Fitting a minibinder to a charged, partly oily face of a SUKH protein

A few exposed leucines and a proline offer a binder something to grip, but on this SUKH superfamily protein from Gammaproteobacteria they lie among acidic and basic side chains. The problem was to cover the nonpolar surface while leaving the surrounding charges with suitable partners or access to water.

The target sequence was: MQEIIDELLSVADDVAYPLDEPDFDDIVRVEEAILLPLSRSLKTFLEECSHITHGRYEPVTVADEQSHTYLAEVTAKAWSEGIPRDCVPLCEHGANLFVVTLDDEVALYENGELSDKTWPSIWHWVEEVWIRDSEY

The starting design, an 88-residue minibinder, was: MYDEEYDRKFDISVFIVEAIRDGEIADESITYILLRFLKNLEEDDLSEEDREEYREKLEELYEKLYEVAKSDETREELEKRYNEFFNN

Predicted structure:
Amino acid sequence: MQEIIDELLSVADDVAYPLDEPDFDDIVRVEEAILLPLSRSLKTFLEECSHITHGRYEPVTVADEQSHTYLAEVTAKAWSEGIPRDCVPLCEHGANLFVVTLDDEVALYENGELSDKTWPSIWHWVEEVWIRDSEY
Amino acid sequence: MYDEEYDRKFDISVFIVEAIRDGEIADESITYILLRFLKNLEEDDLSEEDREEYREKLEELYEKLYEVAKSDETREELEKRYNEFFNN
């Protein structure tokens, strides 16, 4: 886990408008907005990684309520479109949506339909998809 | 992280129960909410003392969710999932 976070930081893009780092209250605010506590793994991802910019993927964030990646808004949209309520979005990309399941696996929805692609954890997704900038 | 995170996690439970009473959360979603709290208890590395304290808070939450559930089907599923987690 920490090695993967360090690797992500090592490939981070240098951008003109860096994303804000979240604090504890930002996480509580989104839990209150969606009325669902987040898993430990997803909280760690939000705290340590979500402000990092790299490649084509823009995962969910919690620091800026007006961002197109704001977790509460992305989640509300996903649930309204039929994503199961026990799944929380991790990353939108085009017509695709990566979600975190109840068991902290990552699953891919393609055009709103569950695909056969899964990752055993958020950290597998970070390494195999985000860091490597893999096309999906 | 201290107990502060766990205290705030159960603070959110008050809002959840009120949202269910107000019809803002669908009856069929209540079970998924309980499962997320149960899963978080299992995932966290707590002392035996802290784990017992949060188990007591989870029992209170279970009872409130059972009370505010609108259908017998949801109450049956809540009881089934709660019992499976703590019993055999």
């Amino acid at each position: 886990m920490q090695e993967i976070i360090d690797e992500l930081l090592s490939v981070a893009d240098d951008v003109a408008y860096p994303l804000d780092e979240p604090d504890f209250d930002d996480i509580v605010r989104v839990e209150e907005a969606i009325l669902l506590p987040l898993s430990r793994s997803l909280k760690t991802f939000l705290e340590e990684c979500s402000h990092i910019t790299h490649g084509r993927y823009e995962p969910v964030t919690v620091a800026d309520e007006q961002s197109h990646t704001y977790l509460a808004e992305v989640t509300a949209k996903a649930w309204s479109e039929g994503i199961p309520r026990d799944c929380v979005p991790l990353c939108e990309h085009g017509a695709n949506l990566f979600v975190v399941t109840l068991d902290d696996e990552v699953a891919l929805y393609e055009n709103g339909e569950l695909s056969d692609k899964t990752w055993p954890s958020i950290w597998h997704w970070v390494e195999e998809v985000w860091i490597r900038d893999s096309e999906y | 992280m201290y107990d502060e995170e766990y205290d705030r996690k159960f603070d959110i439970s008050v809002f959840i129960v009120e949202a269910i009473r107000d019809g803002e959360i669908a009856d069929e979603s209540i079970t998924y909410i309980l499962l997320r709290f149960l899963k978080n208890l299992e995932e966290d590395d707590l002392s035996e003392e802290d784990r017992e304290e949060y188990r007591e808070k989870l029992e209170e939450l279970y009872e409130k969710l059972y009370e505010v559930a609108k259908s017998d089907e949801t109450r049956e599923e809540l009881e089934k999932r709660y019992n499976e987690f703590f019993n055999n």

All structures and binding outcomes here came from computational prediction, and none was measured.

The binder presented its first two helices. On helix 1, E5 paired with the target's R40 and K43, R8 lay across target F24 and V28, and I16 touched target L35. Helix 2 ran along the target's loops at residues 35–39 and 102–103. Each mutant was compared with its parent, the best design up to that point.

The first mutant, Y32→W + R36→L, ranked far lower than the starting design. Binder Y32 had rested on target D86, while R36 had lain against the target's L36, P37, S39 and L102 and hydrogen-bonded to the L102 backbone. Leucine cannot make that side-chain bond, and tryptophan needs more room than tyrosine. The mutant could not be placed reliably on the target, and either substitution might have been responsible.

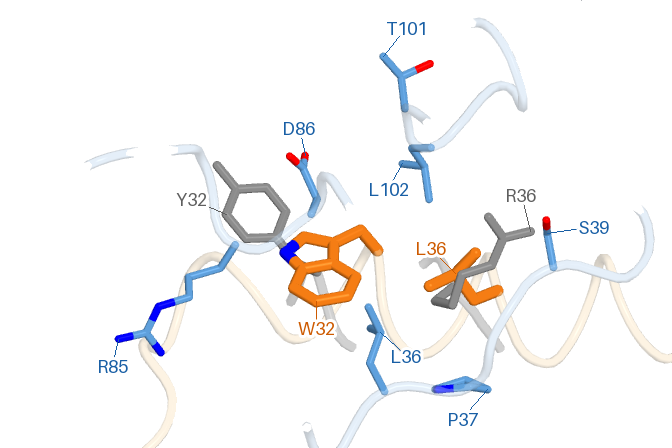
Y32→W + R36→L near target L36, P37, D86 and L102, with old side chains gray, new ones orange and target residues blue. Dashes in these pictures mark polar contacts in a single prediction; the text follows the consensus of the predictions, so the two can differ.

R36→I, made alone, was predicted to weaken binding. Its placement was also uncertain. Isoleucine might seem a good match for leucines and a proline, but it is short and branched, and probably could not replace a side chain that combined a long nonpolar stem with a hydrogen-bonding tip.

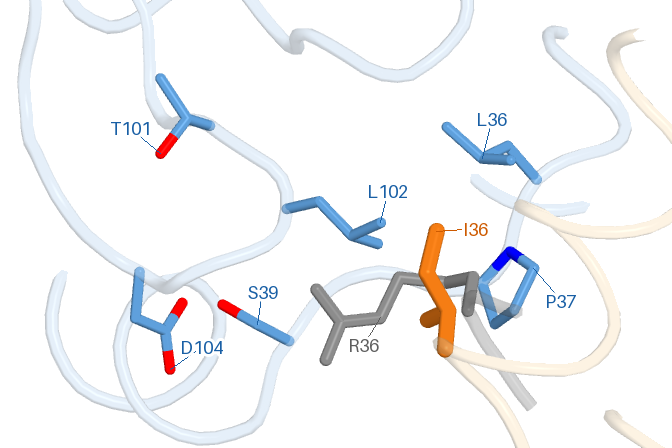
R36→I beside target L36, P37, S39 and L102.

Next door, F37→W ranked worse. The binder's phenylalanine had packed against target P37, a favorable pairing of aromatic and proline rings. With tryptophan there was no dependable model of the complex, so perhaps the larger ring did not fit.

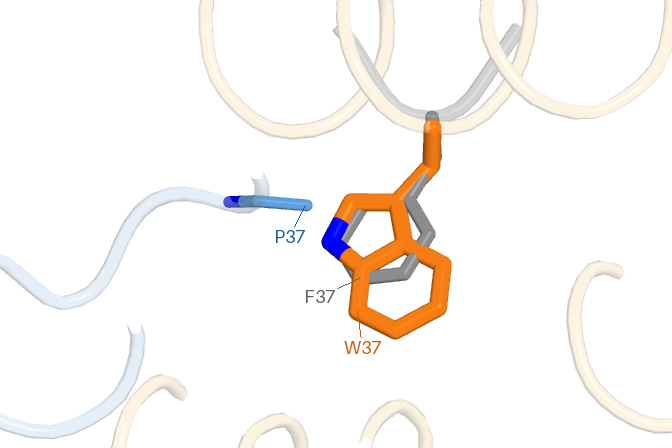
F37→W beside target P37.

With R36→Y, the design ranked much lower. Tyrosine offers both packing surface and a hydrogen bond donor, yet no convincing binding arrangement emerged. A rigid, neutral ring was apparently a poor stand-in for the flexible arginine along the target's loops.

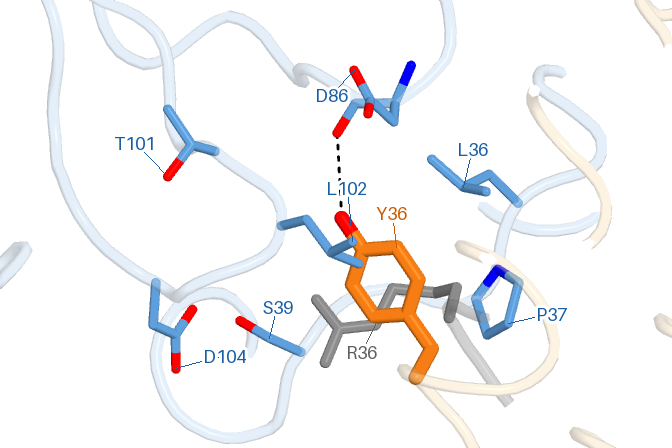
R36→Y among target L36, P37, S39 and L102.

E43→R was predicted to weaken binding sharply. Binder E43 sat near target D104, so reversing its charge could have turned repulsion into attraction. Instead the complex became uncertain. The original contact did not explain this, although the target's positively charged R40 was also nearby.

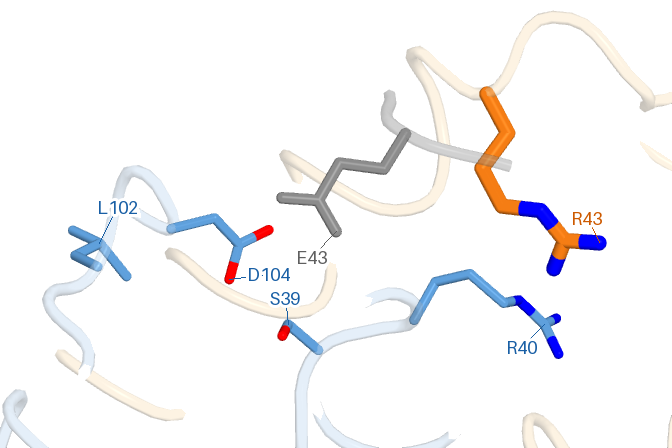
E43→R laid onto the parent's pose, near target R40 and D104.

On helix 1, R8→Q left the ranking about the same. Glutamine kept the packing against target F24 and V28 but gave up the salt bridge to D25, suggesting that this charge pair contributed little. The parent kept its arginine.

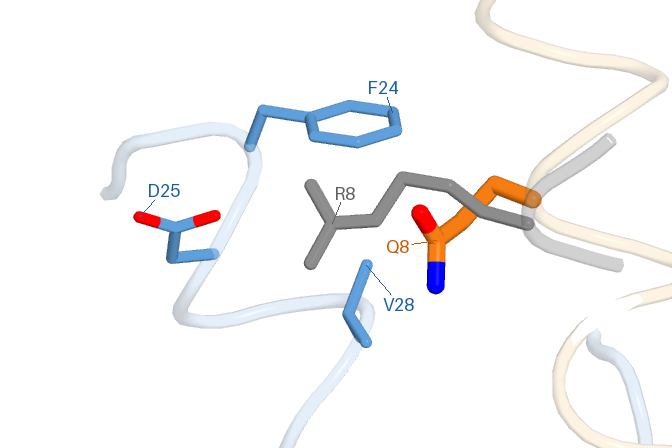
R8→Q beside target F24, D25 and V28.

F15→K ranked higher. The phenylalanine had only grazed the target's E32 and L35, whereas lysine formed a salt bridge with E32. Elsewhere, binder K39 gained packing against target L102. Replacing an underused ring with a complementary charge probably suited this acidic edge, and the mutant became the parent.

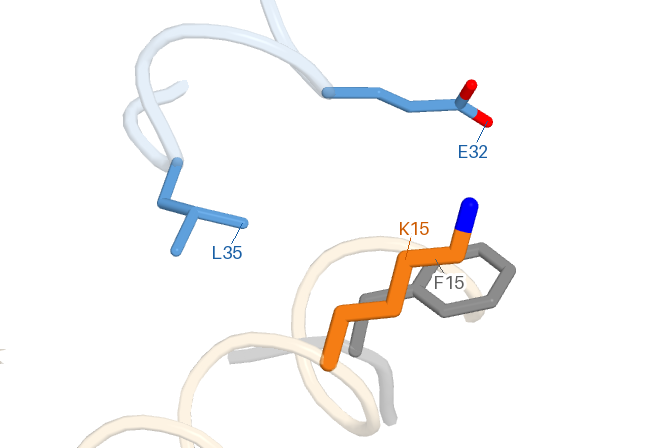
F15→K beside target E32 and L35.

In the loop between the two binding helices, I25→E ranked far worse than this new parent. Isoleucine had packed on target L35 and R85. Glutamate could in principle pair with the arginine, but the model found no trustworthy placement. Putting a charge against the leucine likely cost more than such a pairing could repay.

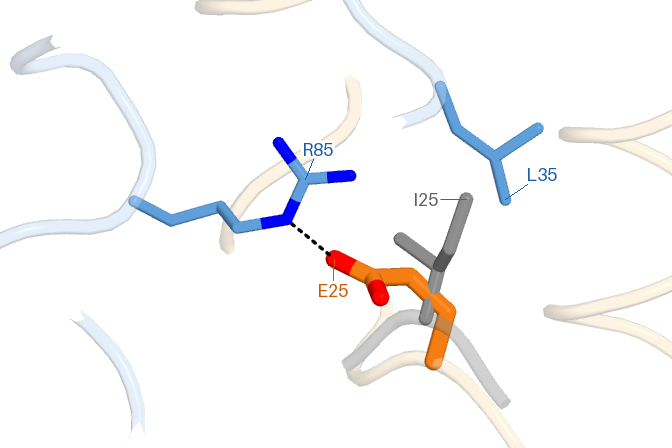
I25→E beside target L35 and R85.

The K39→H mutant was predicted to bind more weakly. Histidine still touched target L102, but being shorter and mostly neutral, it lost lysine's salt bridge to D103. The bridge from binder D44 to target R40 also disappeared. Binder R36 gained a hydrogen bond to the backbone of target T101, which apparently did not compensate.

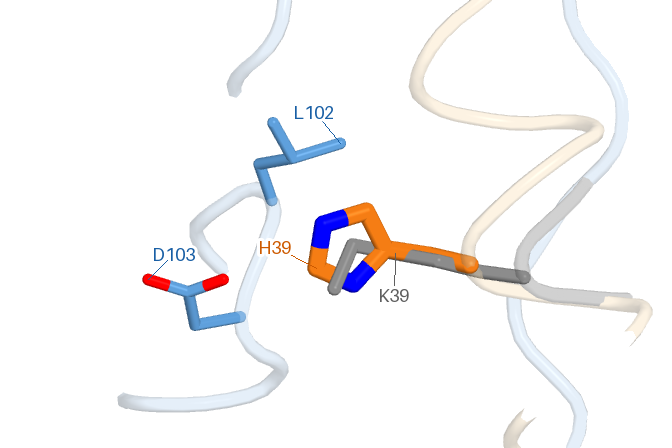
K39→H beside target L102 and D103.

I16→W dropped the design far down the ranking. Isoleucine had helped cover target L35, and the tryptophan version had no well-defined position on the target. The new residue was still hydrophobic, so its bulk or shape was the likelier problem.

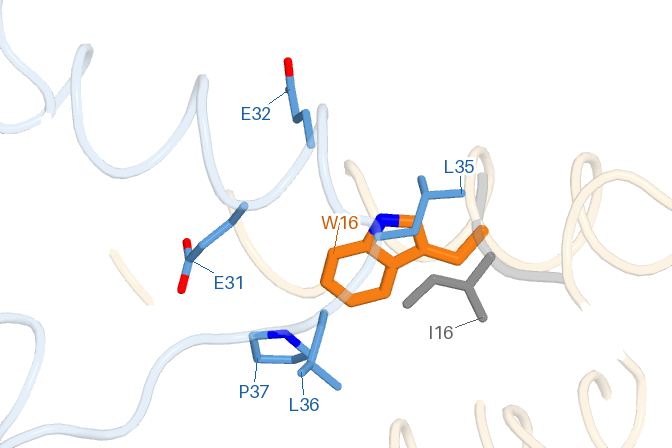
I16→W near target E31, E32, L35 and P37.

R36→H ranked lower. Histidine kept the contacts with target L36 and P37 and touched L102 in place of S39, while binder K39 lost both its packing on L102 and its salt bridge to D103. As with isoleucine and tyrosine, a shorter, largely uncharged side chain seemed unable to do arginine's job, and here the disturbance reached a neighbor.

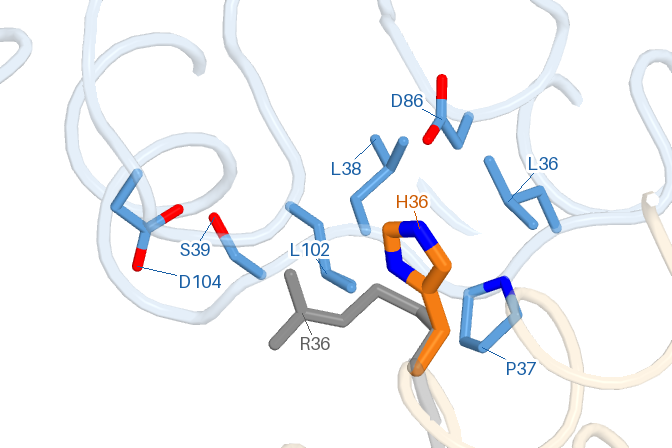
R36→H among target L36, P37, S39 and L102.

The pair R8→W + D44→M ranked worse. Tryptophan made no lasting contact with the target, giving up the F24 and V28 packing that glutamine had preserved, and methionine merely brushed target R40 where aspartate had formed a salt bridge. Binder E43 gained a backbone hydrogen bond to R40, but E5 and I12 lost their packing on target F24 and E31, respectively. The cost could not be assigned to either substitution.

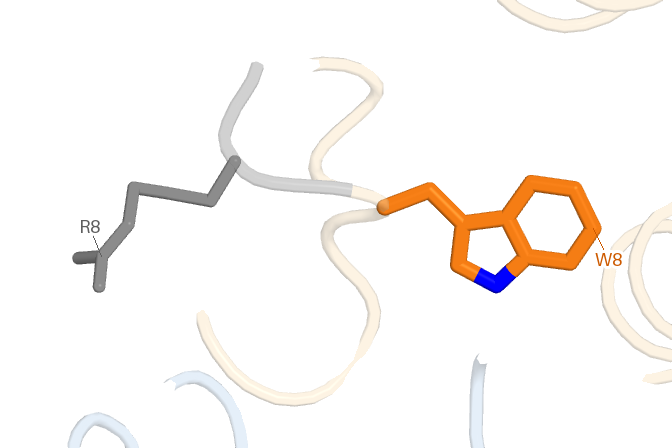
R8→W with the old binder laid onto the new pose and no target residue close enough to draw.

For D44→V alone, predicted binding was much weaker. Valine lost the salt bridge to target R40 and found no steady contact in its place, while binder I12 shifted from target E31 toward P37. Together with the methionine mutant, this suggested that the position needed its acid, though the contacts did not explain why valine fared worse than that double mutant.

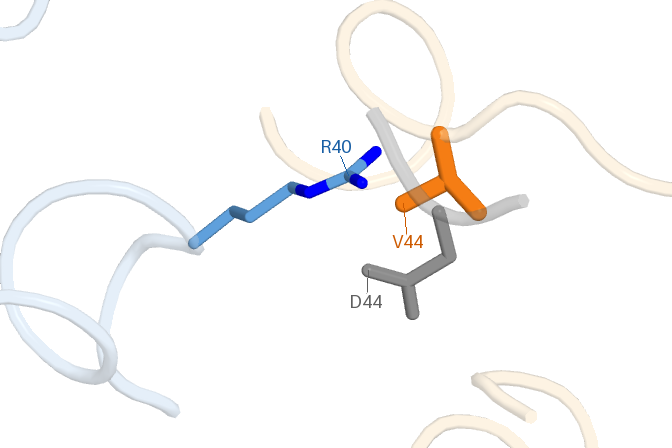
D44→V beside target R40.

I12→L + A26→P was predicted to strengthen binding. Leucine retained isoleucine's contacts with target E31 and E32 and also reached P37. Proline packed on target R85, where alanine had made no consistent contact, and may have stiffened the binder's loop. Binder K15 also gained packing on target E32. The share due to each substitution was unknown, and both were carried into the next parent.

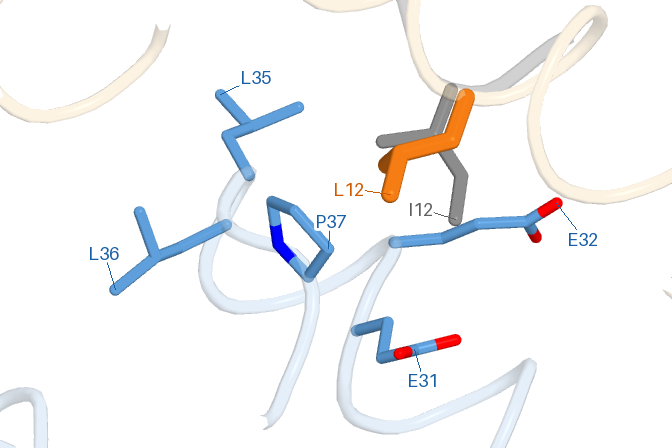
I12→L among target E31, E32, L35 and P37.

S29→I ranked much worse. The serine, early in helix 2, had hydrogen-bonded to target R85. Isoleucine could only pack against that arginine, and binder P26 lost its own contact with it. A small polar side chain probably served better by both engaging R85 and leaving room for the proline.

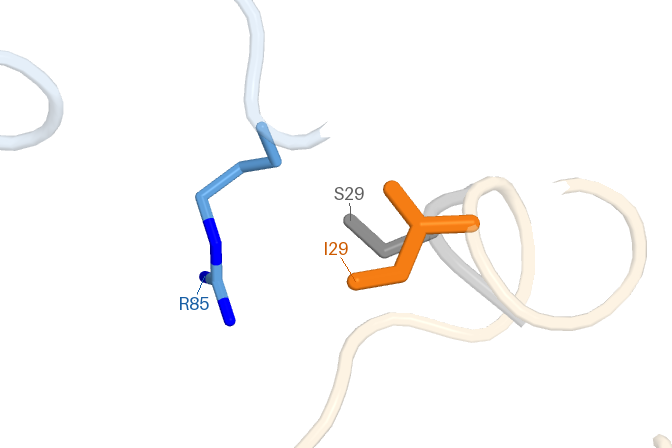
S29→I beside target R85.

Trimming helix 1 with L12→A + I16→T ranked far lower. The original residues had covered target E31, E32, P37 and L35 between them, and without them the binder had no reliable position. Loss of nonpolar surface was a plausible cause, although the two substitutions were not tested separately.

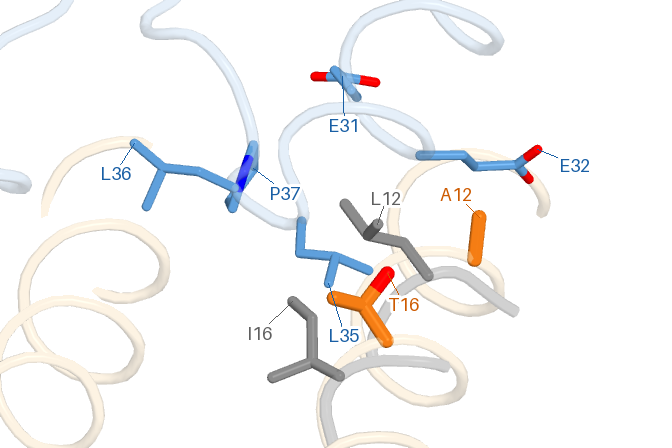
L12→A + I16→T laid onto the parent's pose, near target E31, E32, L35 and P37.

E5→D + R36→E was predicted to weaken binding greatly. The shorter aspartate kept target F24 and K43 but lost the salt bridge to R40. Glutamate at 36 still touched target P37 and S39 but lost L36 and the hydrogen bond to the L102 backbone, which a carboxylate cannot donate. Binder E28 picked up target R85 and Y32 picked up target L36, while K15 and F37 lost their packing on target E32 and P37, respectively. The result agreed with the other replacements of R36, but the substitution at 5 may have contributed.

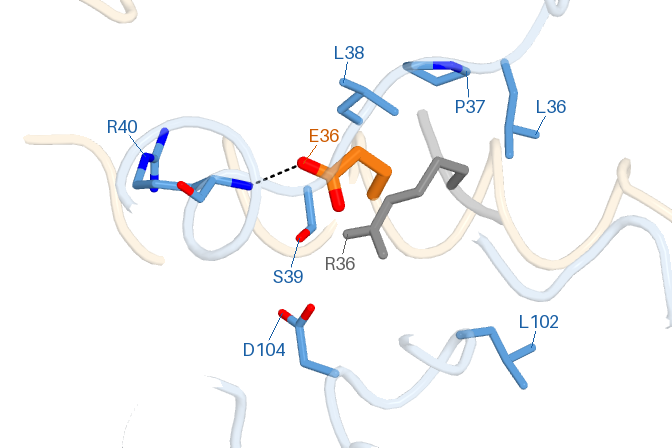
R36→E among target L36, P37, S39 and L102.

On helix 3, Y66→L ranked better. Neither tyrosine nor leucine made steady contact with the target, and the only interface change was that binder E4 no longer sat close to the like-charged target D25. The contacts offered little explanation, though altered packing within the binder was possible. The substitution was kept.

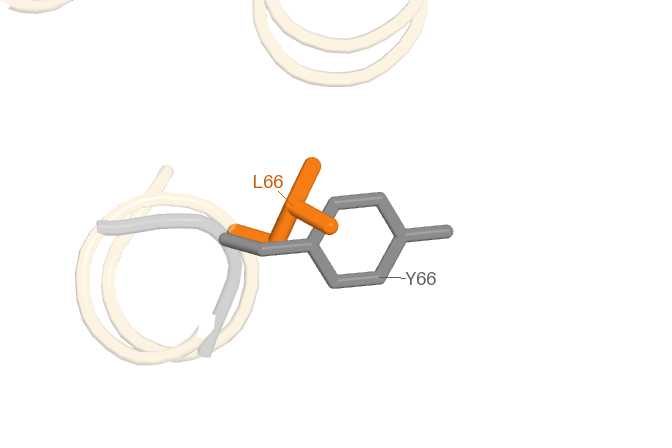
Y66→L, with no target residue close enough to draw.

That mutant was the best design overall. It carried I12→L + F15→K + A26→P + Y66→L, ranked far higher than the starting design, and had a confidently predicted interface.

Its sequence was: MYDEEYDRKFDLSVKIVEAIRDGEIPDESITYILLRFLKNLEEDDLSEEDREEYREKLEELYEKLLEVAKSDETREELEKRYNEFFNN

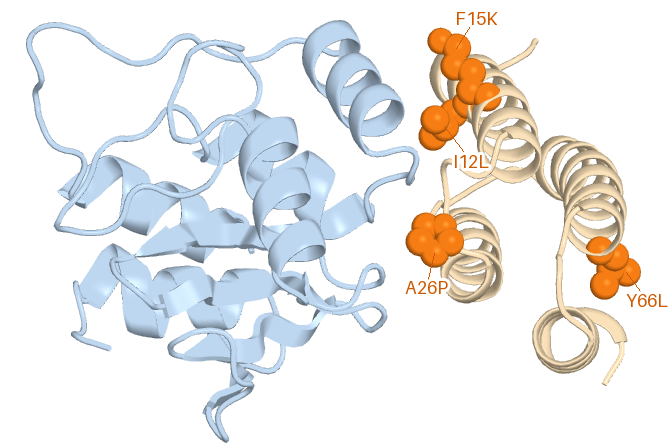
The final complex, with the target pale blue, the binder pale orange and side chains that differ from the start as orange spheres.

Against this target, the predictions favored moderately sized hydrophobic residues over target L35 and P37: leucine at binder position 12, isoleucine at 16 and 25, and phenylalanine at 37. Arginine at 36, lying along the target's loops and bonding to the L102 backbone, outranked every replacement tried. Around this center they favored complementary charges, with K15 facing target E32, K39 facing D103, and D44 and probably E5 facing R40. Target R85 was best met by a small hydrogen-bonding serine at 29, with proline at 26 favored as part of a pair, while position 8 accepted glutamine or arginine across target F24 and V28.

The predictions argued against tryptophan at 16 or 37, shrinking 12 and 16 together, a charge at 25, and hydrophobic replacements for the polar contacts at 29, 36 and 44. They also favored keeping E43, even though it lay close to a like charge on the target.